User: A loop proline sits amid the binding site on my target, the N-terminal domain-containing thiol:disulfide interchange protein DsbD from Bacteroidota.

Target: MSWGFQSTGIVLLMMLLAPSAWSQNHVSWSGQFDPTTQKIIITGVIDSTWHIYSPKTDAGLGPIALSIQLNEGKGAKKQGNARFSPEPEAYMDENFGGTVYIWEKEVTIYQKVKFPKTCKEIKVTINYMICDDTQCLPPIDVELDIPLNP

Starting minibinder: NEALLFGWYQDDNTVHLRLKVRVGDDEYRVTVEYDLDSNTVLSVTVDDEDSPLKDEAVELAIARARELIEMYREQQRRQ

In silico complex, binder last:
């Protein structure tokens, strides 16, 4: 069989170029605990051209605004409301017929927490909706484990 | 032709998907009410009732809504 054939490096090269894992959620979330302030600090780095909605947006307009929940089975509890930075940008959105408040690029969430001394970590669920100029994806839940004694 | 999500309102297990649907050169805003428990479409509302291609826009919206709901369910299962 003179084809022998194709021990072509092309096939091997394609295997070496296996696609990178894509974030279908379009936000890279991370979190830490600051023992000085007793706050968890959650940072979201938002993919270019995408945005998420601030809870300043009227809940009746339609998009799901950014929120966090603590899994309270471990005794950890929120103290007060979450704070967000930077201030979101106001934008008149023709699809909703009203002003929405959004973050592009980055958002940071500050949440004061209270927990028993036996609690070693806080599990947080981040819930949000992400859109670009043309469409939104269904609401997304992301779980983070935030260690309390790093 | 396409149907693109731009809004999501959920009350218990009922989801209201707001879609922009393009049929030819026309764009329609369609709201699909979906019951997650029974996995059925409860209602469909088109913002502009005088639309000549309303039936086609409704069909596209329902099809896209089912796709979006499956994406949502798959995401919930992986979490």
């Amino acid at each position: 069989m003179s084809w022998g054939f194709q021990s072509t490096g092309i096939v091997l090269l394609m295997m070496l170029l296996a696609p990178s894992a894509w974030s279908q959620n379009h936000v890279s979330w991370s979190g830490q605990f600051d023992p000085t302030t007793q706050k968890i600090i959650i940072t979201g780095v938002i993919d270019s051209t995408w945005h998420i909605y601030s809870p300043k947006t009227d809940a009746g307009l339609g998009p799901i605004a950014l929120s966090i929940q603590l899994n309270e089975g471990k005794g950890a509890k929120k103290q007060g409301n979450a704070r967000f930075s930077p201030e979101p940008e106001a934008y008149m959105d023709e699809n909703f017929g009203g002003t929405v408040y959004i973050w592009e690029k980055e958002v940071t969430i500050y949440q004061k927490v209270k927990f028993p001394k036996t609690c070693k970590e806080i599990k947080v669920t981040i819930n949000y909706m992400i859109c670009d100029d043309t469409q939104c994806l269904p609401p997304i839940d992301v779980e983070l484990d935030i260690p309390l004694n790093p | 032709n396409e149907a693109l999500l731009f809004g999501w309102y959920q009350d218990d297990n009922t989801v209201h998907l707001r879609l922009k649907v393009r049929v030819g050169d026309d764009e329609y805003r369609v709201t699909v009410e979906y019951d997650l428990d029974s996995n059925t479409v409860l209602s469909v509302t088109v913002d502009d009732e005088d639309s000549p291609l309303k039936d086609e826009a409704v069909e596209l919206a329902i099809a896209r809504a089912r796709e979006l709901i499956e994406m949502y369910r798959e995401q919930q299962r992986r979490q």

Reply: All structures and outcomes here are predicted, not measured. Substitutions always refer to the binder.

User: Is Phe6Thr with Lys20Thr predicted to bind better, worse or the same? Both original strand residues touch target Asn95, and the phenylalanine also meets target Phe96.

Reply: About the same, so the start remains the running best. Binder Thr6 keeps both partners and Thr20 hydrogen-bonds to target Asn95's backbone, so smaller side chains may suffice, although binder Leu5 loses some contacts.

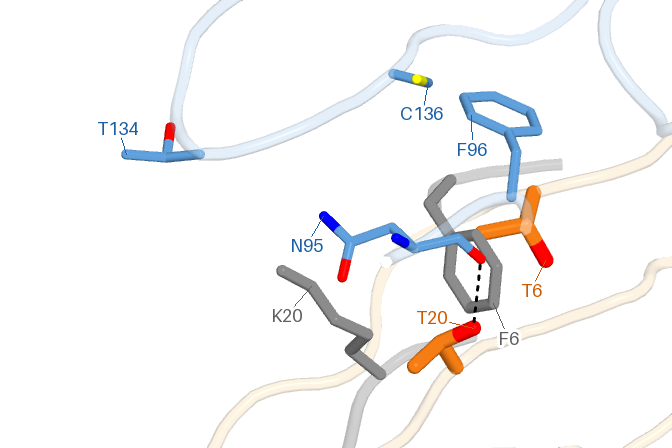
Phe6Thr and Lys20Thr near target Asn95 and Phe96, with old side chains gray, new ones orange and target residues blue. Dashes in these pictures mark polar contacts in a single prediction; the description keeps to bonds found in a majority of the models.

User: Might Lys20Met with Tyr72Ala bind more poorly? The lysine hydrogen-bonds to target Asn95, and the helix tyrosine covers target Pro138 and Pro139.

Reply: Yes, far poorer binding is expected. No reliable pose emerges. Removing a ring from the prolines may be costly, though neither substitution is isolated.

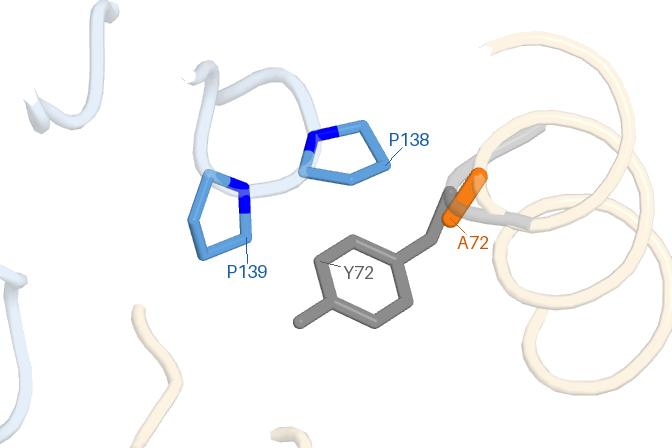
Tyr72Ala, overlaid on the earlier pose, beside target Pro138 and Pro139.

User: Does Trp8Val with Gln76His make the binder less effective? The strand tryptophan contacts target Gly62, Ile64, Met129 and both prolines; the helix glutamine hydrogen-bonds to target Asp141.

Reply: Yes, far less effective in the prediction, with no dependable placement. Valine is probably too small to span that nonpolar patch.

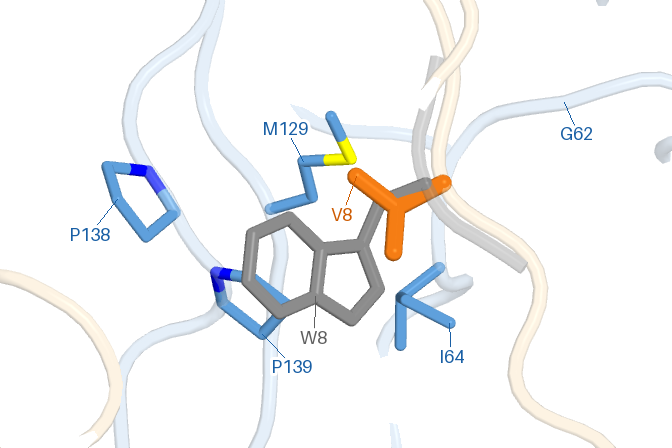
Trp8Val near target Ile64, Met129, Pro138 and Pro139.

User: How does Leu4Arg with Met71His compare? The strand leucine touches target Thr134 and Gln135, the helix methionine target Pro138.

Reply: It is predicted to be worse. The arginine hydrogen-bonds to Thr134's backbone and the histidine still meets Pro138, but binder Arg29 and Gln79 lose contacts. Polar histidine may suit the proline less well.

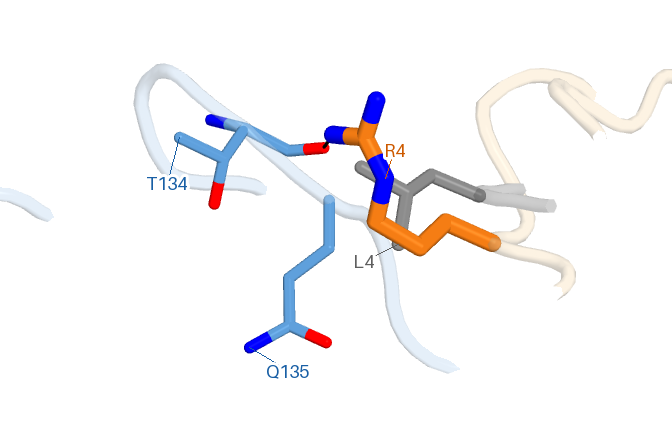
Leu4Arg beside target Thr134 and Gln135.

User: Might Lys20Ile with Gln75Arg weaken binding? The lysine bonds to target Asn95, and the helix glutamine rests against target Ile140.

Reply: Yes, poorer binding is expected. The arginine adds contacts with target Leu137 and Pro138, but isoleucine cannot keep lysine's hydrogen bond, and binder Trp8 leaves target Met129. Such losses may outweigh the gains.

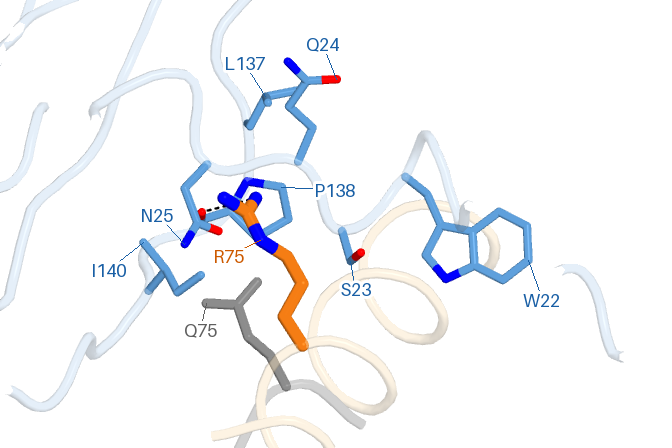
Gln75Arg near target Leu137, Pro138 and Ile140.

User: Is the Leu5Tyr, Gln76Met mutant less effective? The strand leucine pairs backbones with target Cys136 and touches target Met129, Leu137 and Pro138; the glutamine bonds to target Asp141.

Reply: Yes, predicted binding falls sharply. The tyrosine loses the backbone pairing and Pro138, perhaps through bulk, while the methionine only grazes Asp141.

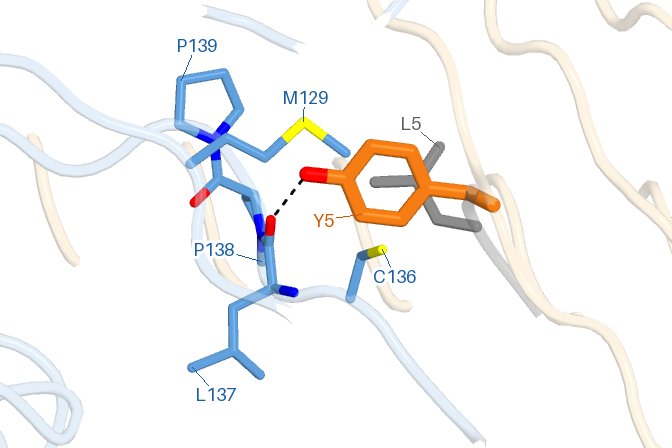
Leu5Tyr near target Met129, Cys136 and Leu137.

User: Is Tyr9Met with Leu68Trp better, worse or the same? The strand tyrosine skims target Gly62, and the helix leucine meets target Pro138.

Reply: Far worse by prediction. With no trustworthy pose, crowding by the tryptophan is only a guess.

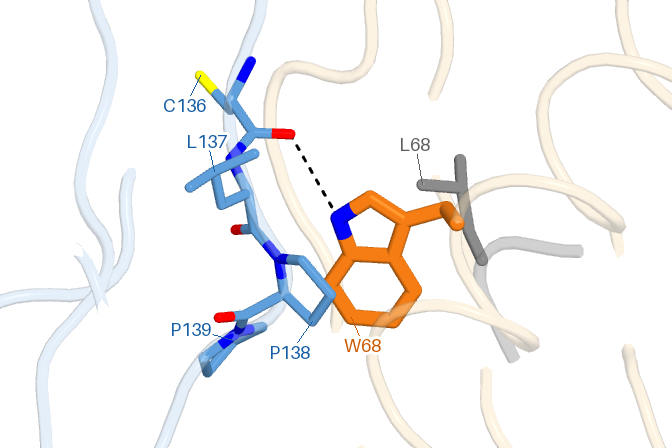
Leu68Trp near target Leu137 and Pro138.

User: Should I expect poorer binding from Leu5Asp with Leu68Tyr? Both leucines lie against target Pro138.

Reply: Yes, far poorer binding is expected, and the pose is uncertain. Burying a charge in this nonpolar patch is probably costly, and tyrosine may crowd it.

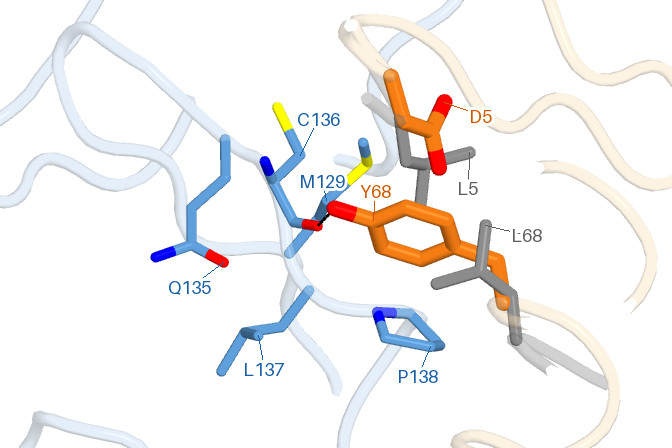
Leu5Asp and Leu68Tyr near target Met129, Cys136 and Pro138.

User: Do Leu5Met and Leu68Phe, at those same contacts, make the binder less effective?

Reply: Yes, far less effective as modelled, again without a credible pose. Both remain nonpolar, suggesting that shape matters at one or both positions.

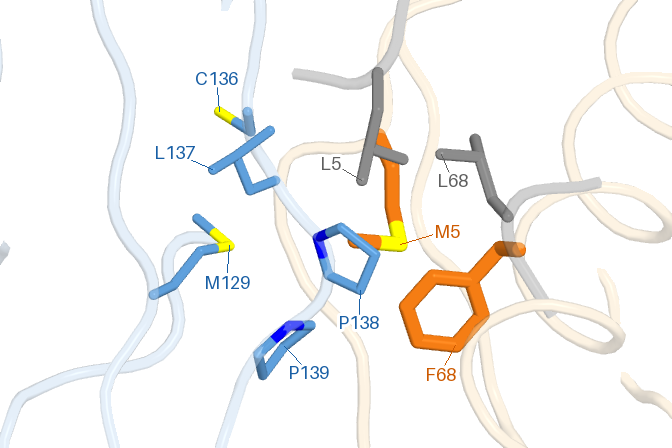
Leu5Met and Leu68Phe near target Met129, Leu137 and Pro138.

User: How does Leu5Ile with Gln79Asn fare? The leucine lines target Cys136 through Pro138, and the terminal glutamine hydrogen-bonds to target Asp141's backbone.

Reply: Far worse in the prediction. The isoleucine retains only target Met129, and the asparagine scarcely reaches Asp141. Branching near the backbone may disturb strand pairing.

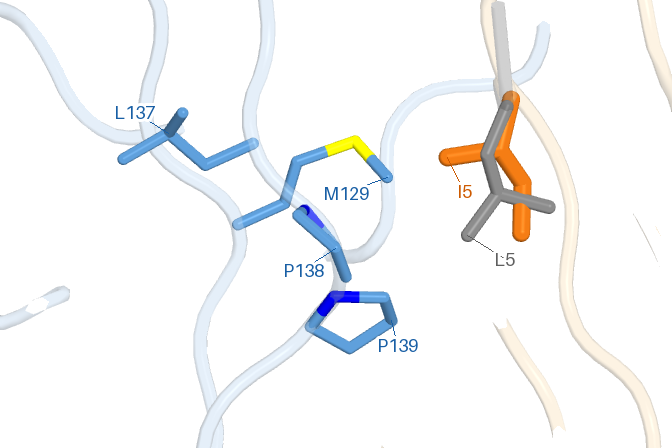
Leu5Ile near target Met129 and Pro138, with the old binder overlaid on the new pose.

User: Might Tyr9Lys with Gln76Lys bind more poorly? The tyrosine skims target Gly62, and the glutamine bonds to target Asp141.

Reply: No, it is expected to bind better and becomes the running best. Binder Lys9 hydrogen-bonds to target Gly60's backbone, and binder Lys76 forms a salt bridge with Asp141. Either may offset binder Trp8's lost backbone bond to Gly62.

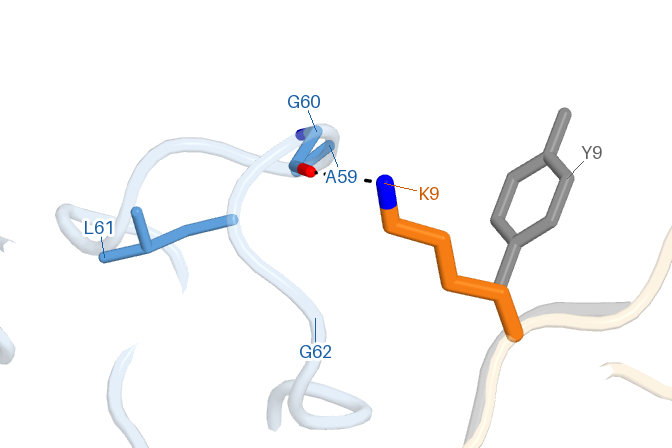
Tyr9Lys beside target Gly60, Leu61 and Gly62.

User: Does adding Glu33Arg and Gln75Asn make it less effective? The strand glutamate has no lasting target contact; the glutamine now bonds to target Asp141's backbone.

Reply: No, it is predicted to be more effective, and both carry forward. The asparagine keeps that bond and also touches target Ile140. Its shorter side chain may fit more snugly, though the charge reversal could contribute.

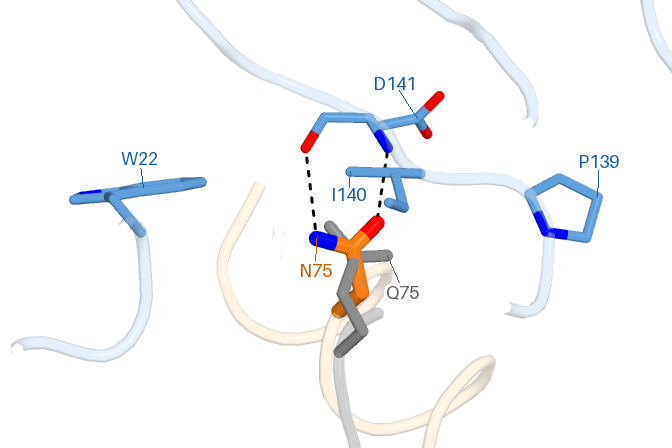
Gln75Asn near target Ile140 and Asp141.

User: Is Trp8Tyr with Arg29Met better, worse or the same? The tryptophan covers target Ile64, Met129 and both prolines; the strand arginine hydrogen-bonds to target Asn95.

Reply: Far worse, the prediction says. The tyrosine misses target Pro138 and the methionine makes no lasting contact, so lost packing and hydrogen bonding may both matter.

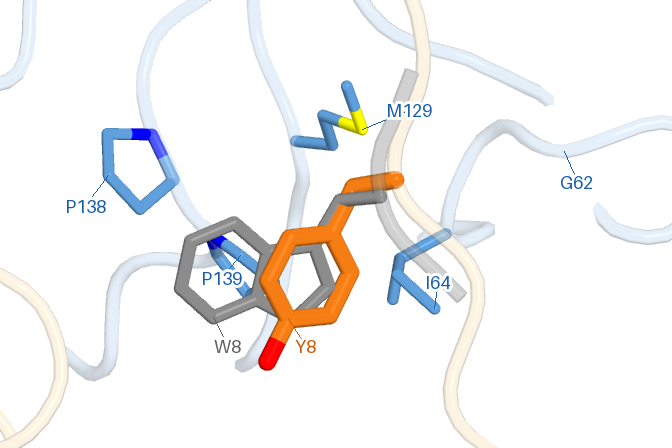
Trp8Tyr near target Ile64, Met129, Pro138 and Pro139.

User: Might Gly7Arg with Met71Gly weaken binding? The strand glycine grazes target Phe96 and Met129; the methionine meets target Pro138.

Reply: Yes, poorer binding is expected. The arginine reaches Phe96, but the new glycine abandons Pro138 and may loosen the helix.

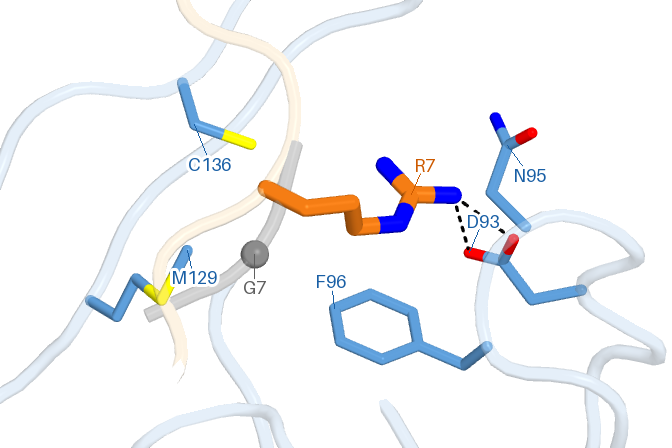
Gly7Arg near target Phe96 and Met129.

User: Is a mutant with Leu4His, Gly7Asn, Tyr28Asp and Leu68Met less effective? Binder Leu4 touches target Thr134 and Gln135, Gly7 grazes target Phe96, Leu68 meets target Pro138, and strand residue Tyr28 has no steady partner.

Reply: No, it is modelled as more effective and becomes the running best. The histidine and methionine preserve their contacts, the aspartate makes none, and the asparagine settles against Phe96. That added packing may help, but no substitution can be credited alone.

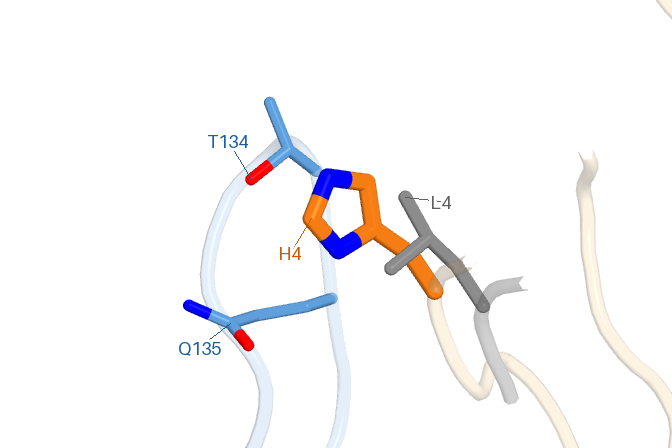
Leu4His beside target Thr134 and Gln135.

User: How does Glu74Met with Arg78Lys compare? On the helix, the glutamate has no steady partner and the arginine brushes target Trp22 and Ser23.

Reply: Predicted binding is about the same, so neither is kept. Neither new side chain engages the target, which probably explains it.

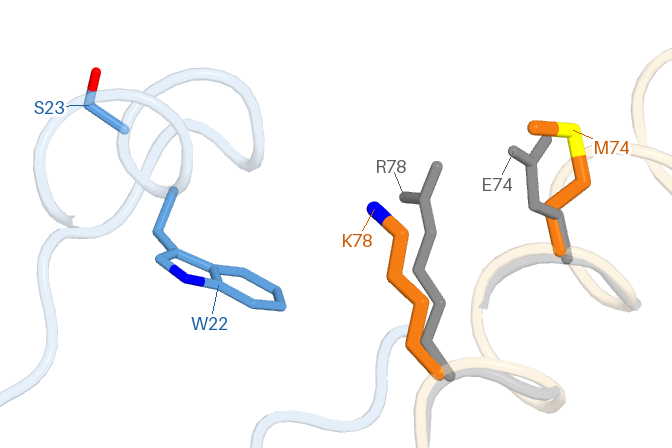
Arg78Lys and Glu74Met with target Trp22 and Ser23.

User: Might Asp50Glu in a loop, with Arg73Lys on the helix, bind more poorly? Neither original residue holds the target.

Reply: No, similar binding is expected, and the running best stands. Both retain their charge and stay off the target, so presumably little changes.

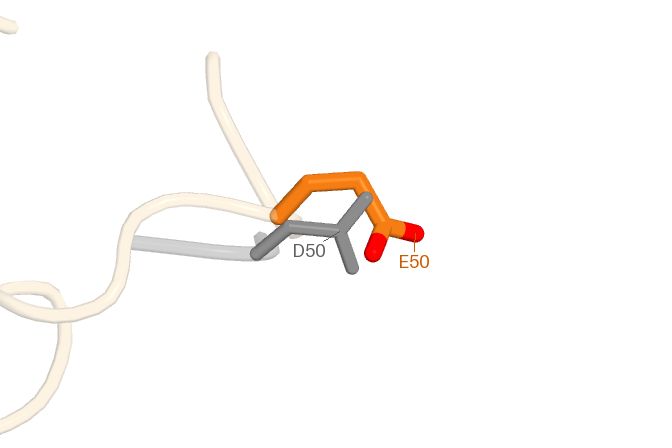
Asp50Glu, with no target residue close enough to draw.

User: Which design is best overall, and what does this target want?

Reply: The best combines Leu4His, Gly7Asn, Tyr9Lys, Tyr28Asp, Glu33Arg, Leu68Met, Gln75Asn and Gln76Lys, and is predicted to bind far better than the start.

Its sequence: NEAHLFNWKQDDNTVHLRLKVRVGDDEDRVTVRYDLDSNTVLSVTVDDEDSPLKDEAVELAIARAREMIEMYRENKRRQ

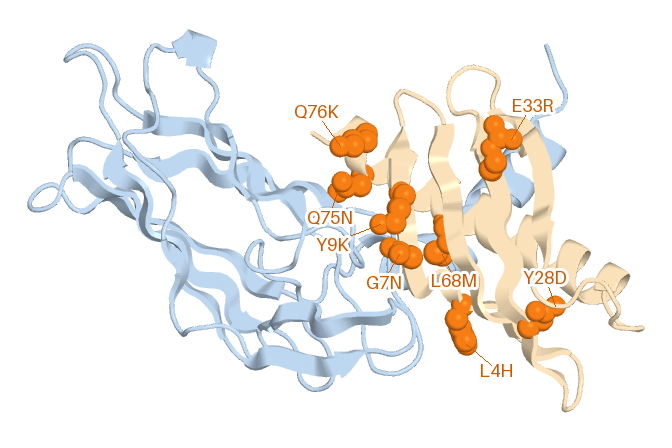
The final complex, with the target pale blue, the binder pale orange and side chains that differ from the start as orange spheres.

The predictions favor a close nonpolar fit around target Pro138 and Pro139, supplied by binder Leu5, Trp8, Met71, Tyr72 and leucine or methionine at 68, with Leu5 also pairing backbones with target Cys136. Around this core they favor polar binder residues: Asn7 against target Phe96, Lys9 at target Gly60, Arg29 at target Asn95, and Asn75, Lys76 and Gln79 at target Asp141.

They argue against replacing binder Leu5 or Trp8, putting an aromatic ring at 68, or stripping the side chain from 71 or 72, although each warning rests on mutants with more than one substitution.